# A minibinder against a Streptomyces STAS domain protein

The starting design was an 83-residue helical minibinder, set against a STAS domain-containing protein from Streptomyces.

Target sequence: MVEIRGTIDLSTVPEIQVHTDAATAPHRAEVIVDLRPVQFLDCSALGLLCRARRRAVERDGRLALVCVRPWHLRILEATGLKELFRPLATVEEALKRKH

Starting binder sequence: PRELIKIAKKIISKAKNEAGKKEARFILSILVGGALAWDDDDIREIVEAAMKKLGRENGVSKKEAKELADELSDILIAIKAAN

The binder presented helices 2 and 3 and the loop between them. F26, I27 and I30 of helix 2 lay across target C43, W71, R74, A78 and T79, while binder E23 paired with target R74. The loop's W38 rested against target C43, S44, L46 and G47. Binder D39, D42 and E45 formed salt bridges with target R54, binder I46 met target L46, C50 and L81, and binder A49, A50 and K53 covered the target's stretch from E77 to G80.

All structures and binding effects here were computational predictions, with no experimental measurement behind them. Each candidate carried two binder substitutions and was compared with the working design, the best one up to that point.

## Helix 3 and the ends of its binding face

R to K at position 2, with K to Y at position 53, ranked lower than the starting design. Binder R2 had made no lasting contact, whereas K53 had lain against target E77, A78 and G80. The candidate could not be placed reliably, so its contacts offered no explanation.

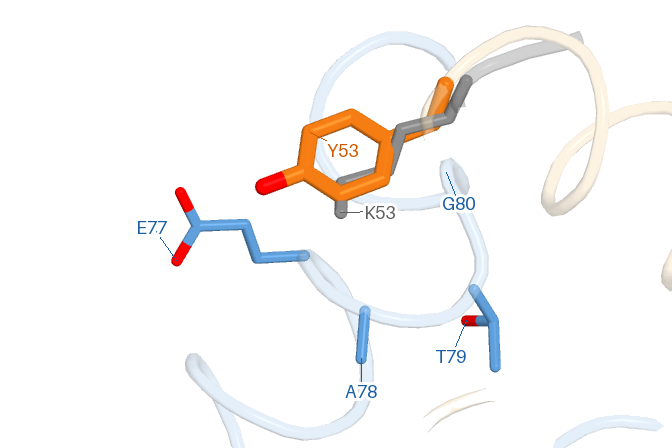
K to Y at position 53 beside target E77, A78, T79 and G80, with the old side chain gray, the new one orange and target residues blue. Each close-up shows one of several predicted models, with close polar atoms joined by dashes; some don't hold up in repeat predictions, and the text doesn't count them.

Predicted binding was reduced by D to Y at position 41 and D to W at position 42. Binder D41 had grazed target R54, while D42 had formed a salt bridge with it and touched target G47. No dependable complex emerged, possibly because bulky rings had replaced acids facing an arginine.

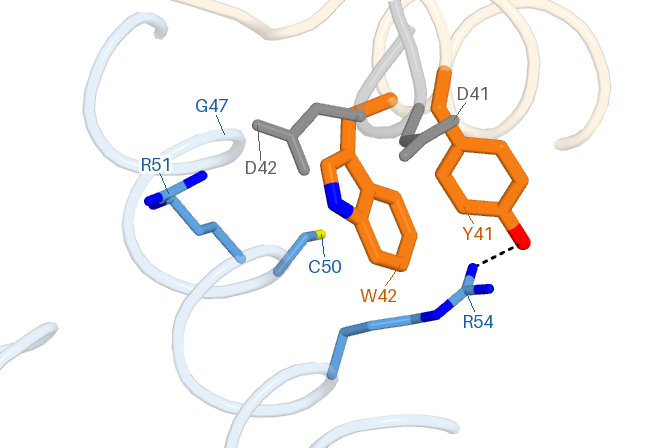
D to Y at position 41 and D to W at position 42, with target G47, C50, R51 and R54.

D to E at position 41 plus A to V at position 50 ranked worse. Binder A50 had sat against target T79, their backbones hydrogen-bonded. A branched valine may have crowded that close approach, although the candidate's placement was too uncertain to tell.

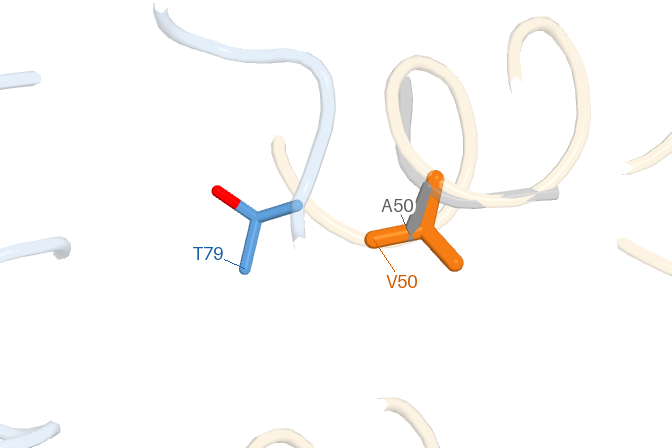
A to V at position 50, next to target T79.

Combining D to E at position 41 with K to Y at position 53 also ranked lower. The longer E41 reached a salt bridge with target R54, and Y53 kept the lysine's neighbors, while binder I46 traded target L81 for T79. The contacts did not clearly explain the decline, though both tyrosine candidates at position 53 had now fared poorly.

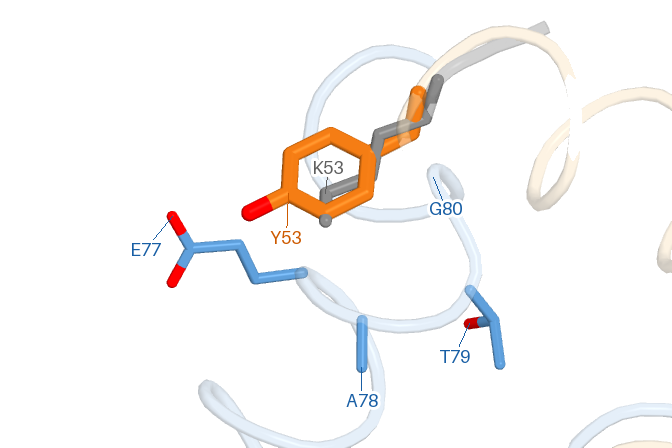
K to Y at position 53, shown with target E77, A78, T79 and G80.

## Around target A78 to G80 and R54

I to Q at position 27, with A to S at position 37, improved predicted binding, and this became the working design. Binder I27 had simply rested on target A78, but Q27 hydrogen-bonded to its backbone. S37 touched target S44 as the alanine had. The new bond was a plausible cause, since carbonyls near a helix end often lack partners, but neither substitution was tested alone.

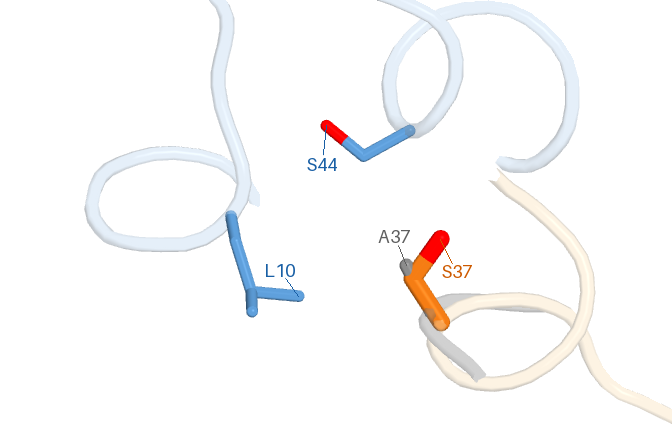
A to S at position 37, near target L10 and S44.

D to S at position 42 and A to S at position 49 together ranked higher, and both were carried forward. Binder S42 hydrogen-bonded to target R54 in place of the aspartate's salt bridge and G47 contact. Where A49 had only touched target G80, S49 bonded to the backbone of target T79 and G80. Binder D41 settled against target R54, and binder E45 lost target C50 and R53. Small hydroxyl groups appeared to suit these close polar contacts.

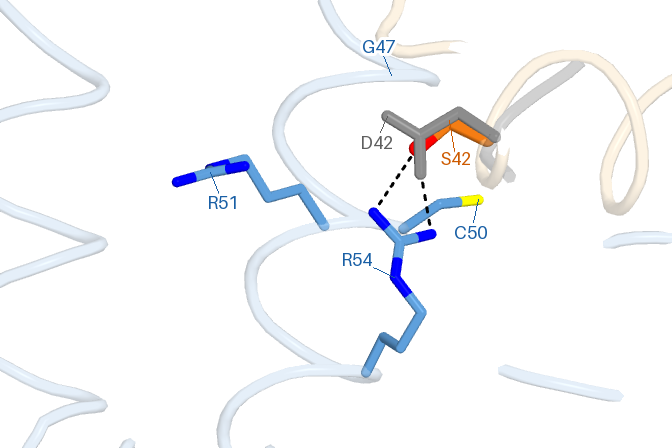
D to S at position 42, with target G47, C50, R51 and R54.

With E to L at position 23 and G to S at position 34, predicted binding was essentially unchanged, and the working design stayed. Binder L23 lay on target A78, giving up the salt bridge to target R74 but also removing an acid from beside target E77. S34 pressed on target C43, which the glycine had only brushed, while binder W38 lost C43 and binder S37 lost target S44. Gains and losses may have canceled.

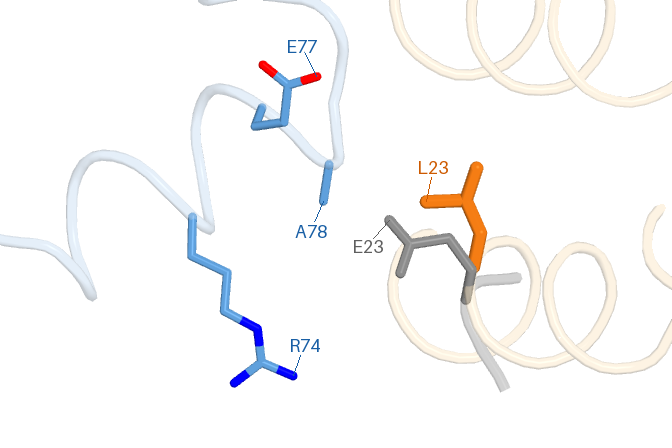
E to L at position 23, beside target R74, E77 and A78.

E to L at position 23 paired with Q to Y at position 27 ranked far worse. This time L23 found no stable partner, and Y27 touched target A78 without the backbone hydrogen bond. Binder F26 lost target W71 and R74, and binder I30 lost target T79. Since L23 had been tolerated before, the tyrosine or the combination probably unseated helix 2.

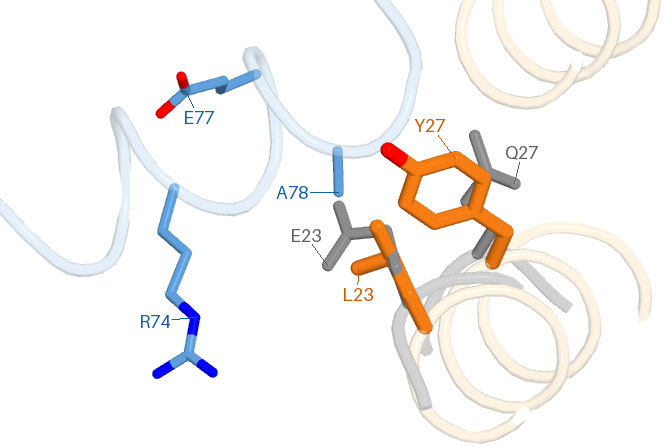
E to L at position 23 and Q to Y at position 27, with target R74, E77 and A78.

## The hydrophobic center and its borders

S to D at position 42, alongside I to W at position 46, was expected to reduce affinity sharply. The complex could not be modeled with confidence. Binder S42 had bonded to target R54, and I46 had nestled among target L46, C50, T79 and L81. Aspartate had been accommodated in the starting design, which made an oversized tryptophan the likelier culprit.

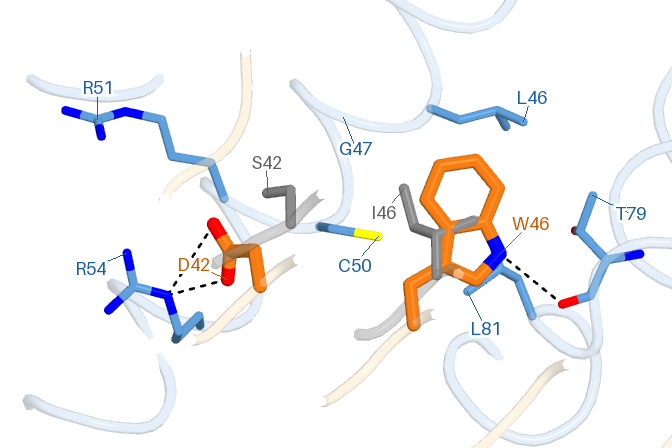
S to D at position 42 and I to W at position 46, with target L46, G47, C50, R51, R54, T79 and L81.

E to D at position 23 with A to H at position 50 ranked much lower. The shorter D23 no longer reached target R74. H50 retained the backbone bond to target T79 but not the alanine's snug contact. Binder S49 gained a bond to the backbone of target L81, but binder F26 lost target W71 and R74, and binder W38 lost target S44, suggesting a shifted fit.

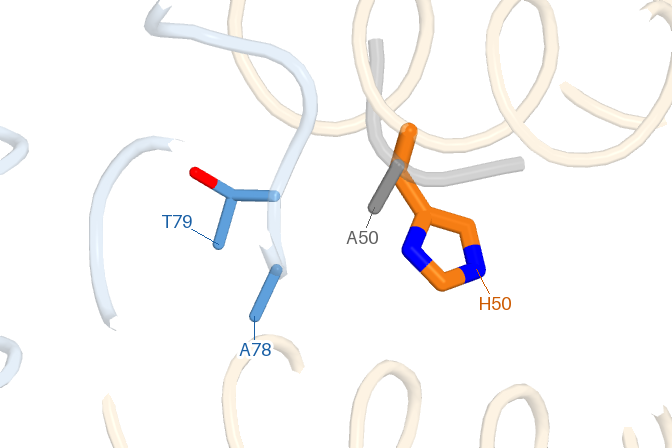
A to H at position 50, beside target A78 and T79.

I to L at position 30 and D to E at position 41 ranked better, giving a new working design. Binder L30 met the same target residues as isoleucine: C43, I75 and T79. E41 added a salt bridge to target R54, despite lying near target E58, and binder S37 eased away from target S44. E41 had also appeared in two lower-ranking candidates, so any benefit from it seemed to depend on its context, and leucine's shape may have contributed.

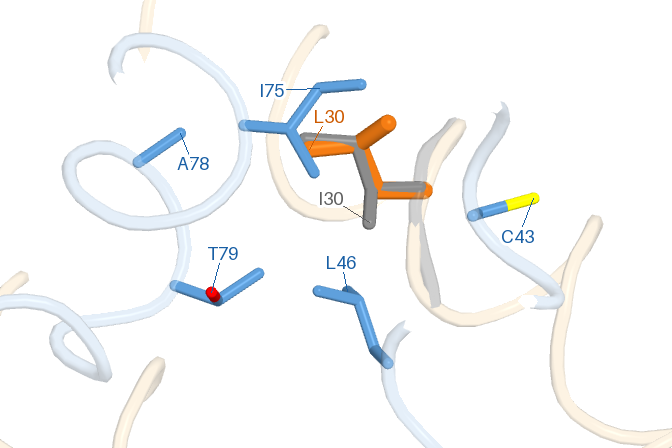
I to L at position 30, among target C43, L46, I75, A78 and T79.

Predicted binding was greatly reduced with G to A at position 33 and A to L at position 50. Binder A33 only skimmed target C43, like the glycine, and L50 kept the alanine's contacts with target T79. Binder Q27 and S37 gained contact with target A78 and S44, respectively, but binder L30 lost target T79 and I46 lost target L81. The larger residue at position 50 may have wedged the core apart.

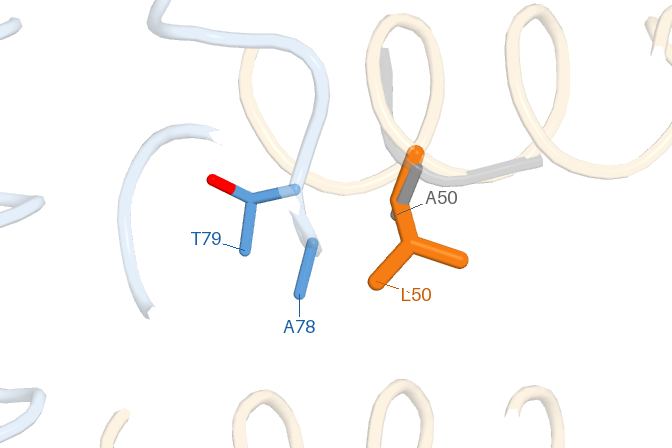
A to L at position 50, with target A78 and T79.

G to M at position 34 plus S to W at position 42 ranked far lower. Binder G34 had lain just within reach of target C43, and S42 had bonded to target R54. As with the earlier tryptophan at position 42, no credible arrangement was found, consistent with too little room there, although methionine could also have interfered.

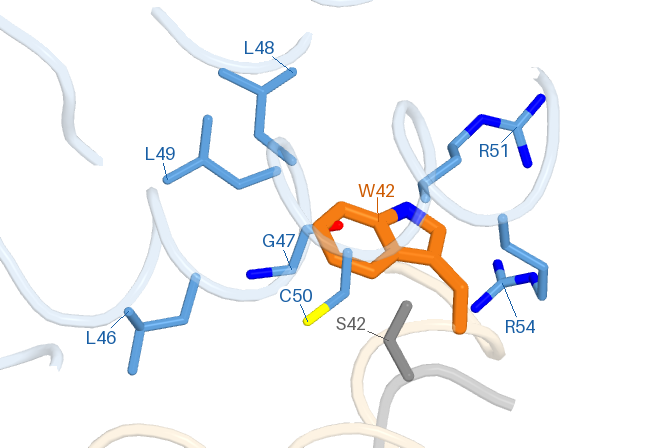
S to W at position 42, laid onto the earlier design's pose, with target L46, G47, L48, L49, C50, R51 and R54.

G to E at position 33, with I to M at position 46, was expected to reduce affinity substantially. Binder E33 made fuller contact with target C43 than glycine had, and M46 kept all of isoleucine's partners. The contacts left the drop unexplained; a charge beside a nonpolar patch and a more flexible core residue were both possible costs.

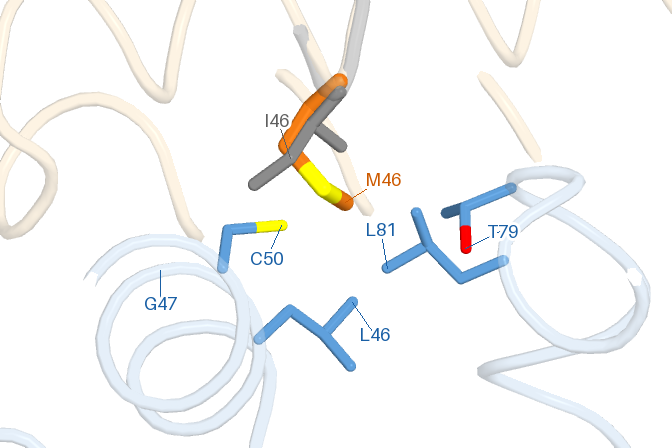
I to M at position 46, among target L46, G47, C50, T79 and L81.

## The charged rim and neighboring core

E to A at position 23 and K to M at position 53 ranked much worse. Binder A23 lost the salt bridge with target R74, and M53 stayed on target E77 and A78 but left G80. Because that bridge had once been lost without penalty, losing lysine's positive charge near target E77 may have mattered too.

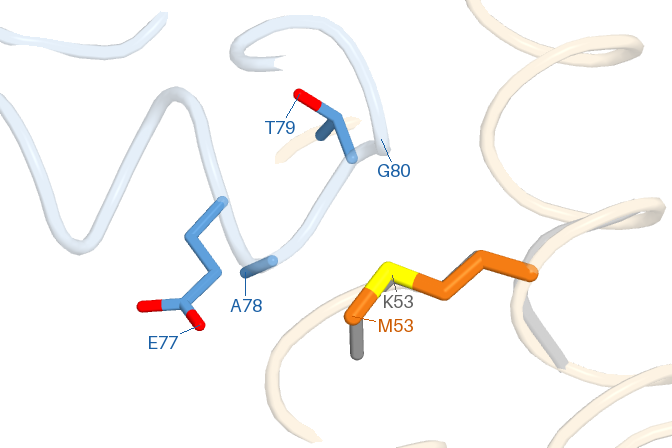
K to M at position 53, beside target E77, A78, T79 and G80.

For I to K at position 46 with A to I at position 50, predicted binding was heavily reduced. The candidate had no reliable placement. Lysine would have brought a charge into the nonpolar patch around target L46 and L81, and isoleucine would have added bulk against target T79, so either could have been responsible.

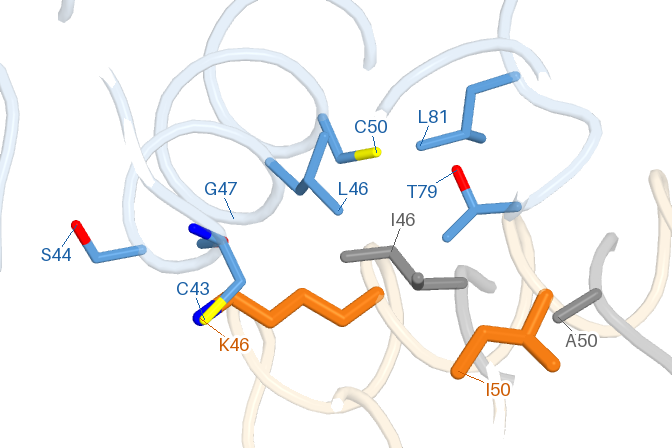
I to K at position 46 and A to I at position 50, laid onto the earlier design's pose, with target C43, S44, L46, G47, C50, T79 and L81.

E to Y at position 41, together with E to D at position 45, ranked lower. Both binder glutamates had formed salt bridges with target R54. Y41 still leaned on the arginine and the shorter D45 hardly reached it, so weaker charge pairing was a likely cause.

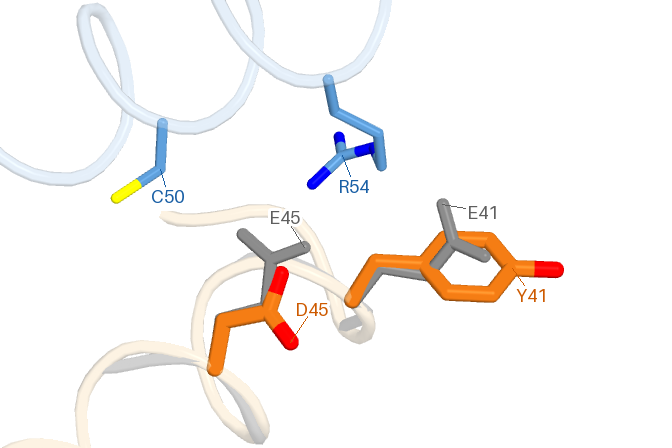
E to Y at position 41 and E to D at position 45, with target C50 and R54.

S to N at position 37 with E to Y at position 41 reduced predicted binding. Binder N37 rested on target L10, which serine had only grazed. Y41 again touched target R54 without a salt bridge, and binder E45 switched from R54 to target R53. The extra contact apparently did not make up for the lost pairing with R54.

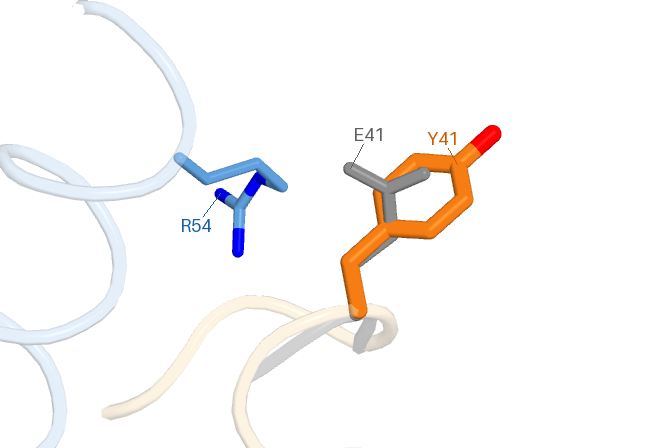
E to Y at position 41, next to target R54.

L to R at position 30 and S to A at position 37 ranked far worse, with no trustworthy complex. Binder S37 had been only marginally in contact, and alanine had served there at the start. The more probable problem was a charged arginine where L30 had fitted against target C43, I75 and T79.

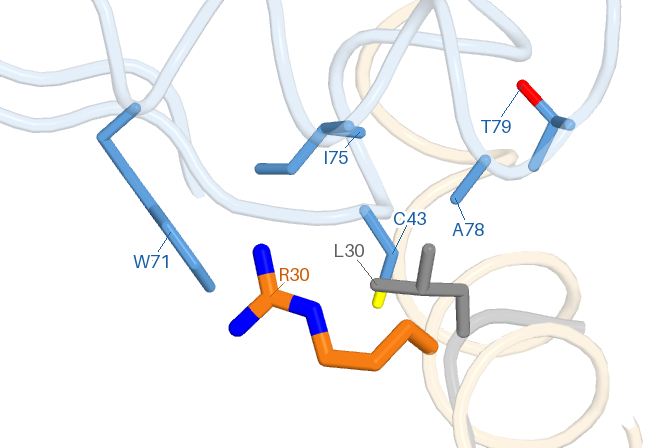
L to R at position 30, laid onto the earlier design's pose, with target C43, W71, I75, A78 and T79.

## The resulting interface

The best design carried Q27, L30, S37, E41, S42 and S49. It ranked far better than the starting design, and its interface was predicted with confidence.

Final binder sequence: PRELIKIAKKIISKAKNEAGKKEARFQLSLLVGGALSWDDESIREIVESAMKKLGRENGVSKKEAKELADELSDILIAIKAAN

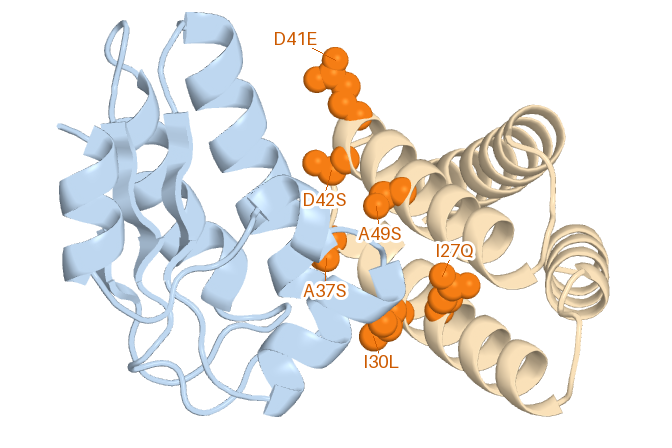
The whole final complex, with the target pale blue, the binder pale orange and side chains that differ from the start as orange spheres.

The predictions favored a close-fitting nonpolar center: binder L30 against target C43, I75 and T79, and binder I46 against target L46, C50, T79 and L81. Binder F26 and W38 flanked it with aromatic contacts, though neither was varied. Position 50 seemed to need a small residue, as every candidate enlarging its alanine ranked lower.

Around that center, the predictions favored hydrogen bonds from binder Q27 and S49 to the target backbone from A78 to G80. Target R54 was best served by binder D39, the long acids E41 and E45, and a small polar S42. Binder K53 was best kept beside target E77, while E23's pairing with target R74 appeared replaceable in one context.

With the caution that substitutions always came in pairs, the predictions argued against positive charges at binder positions 30 and 46, bulky rings at 27, 41, 42, 46 and 53, and anything larger than glycine at 33 or alanine at 50.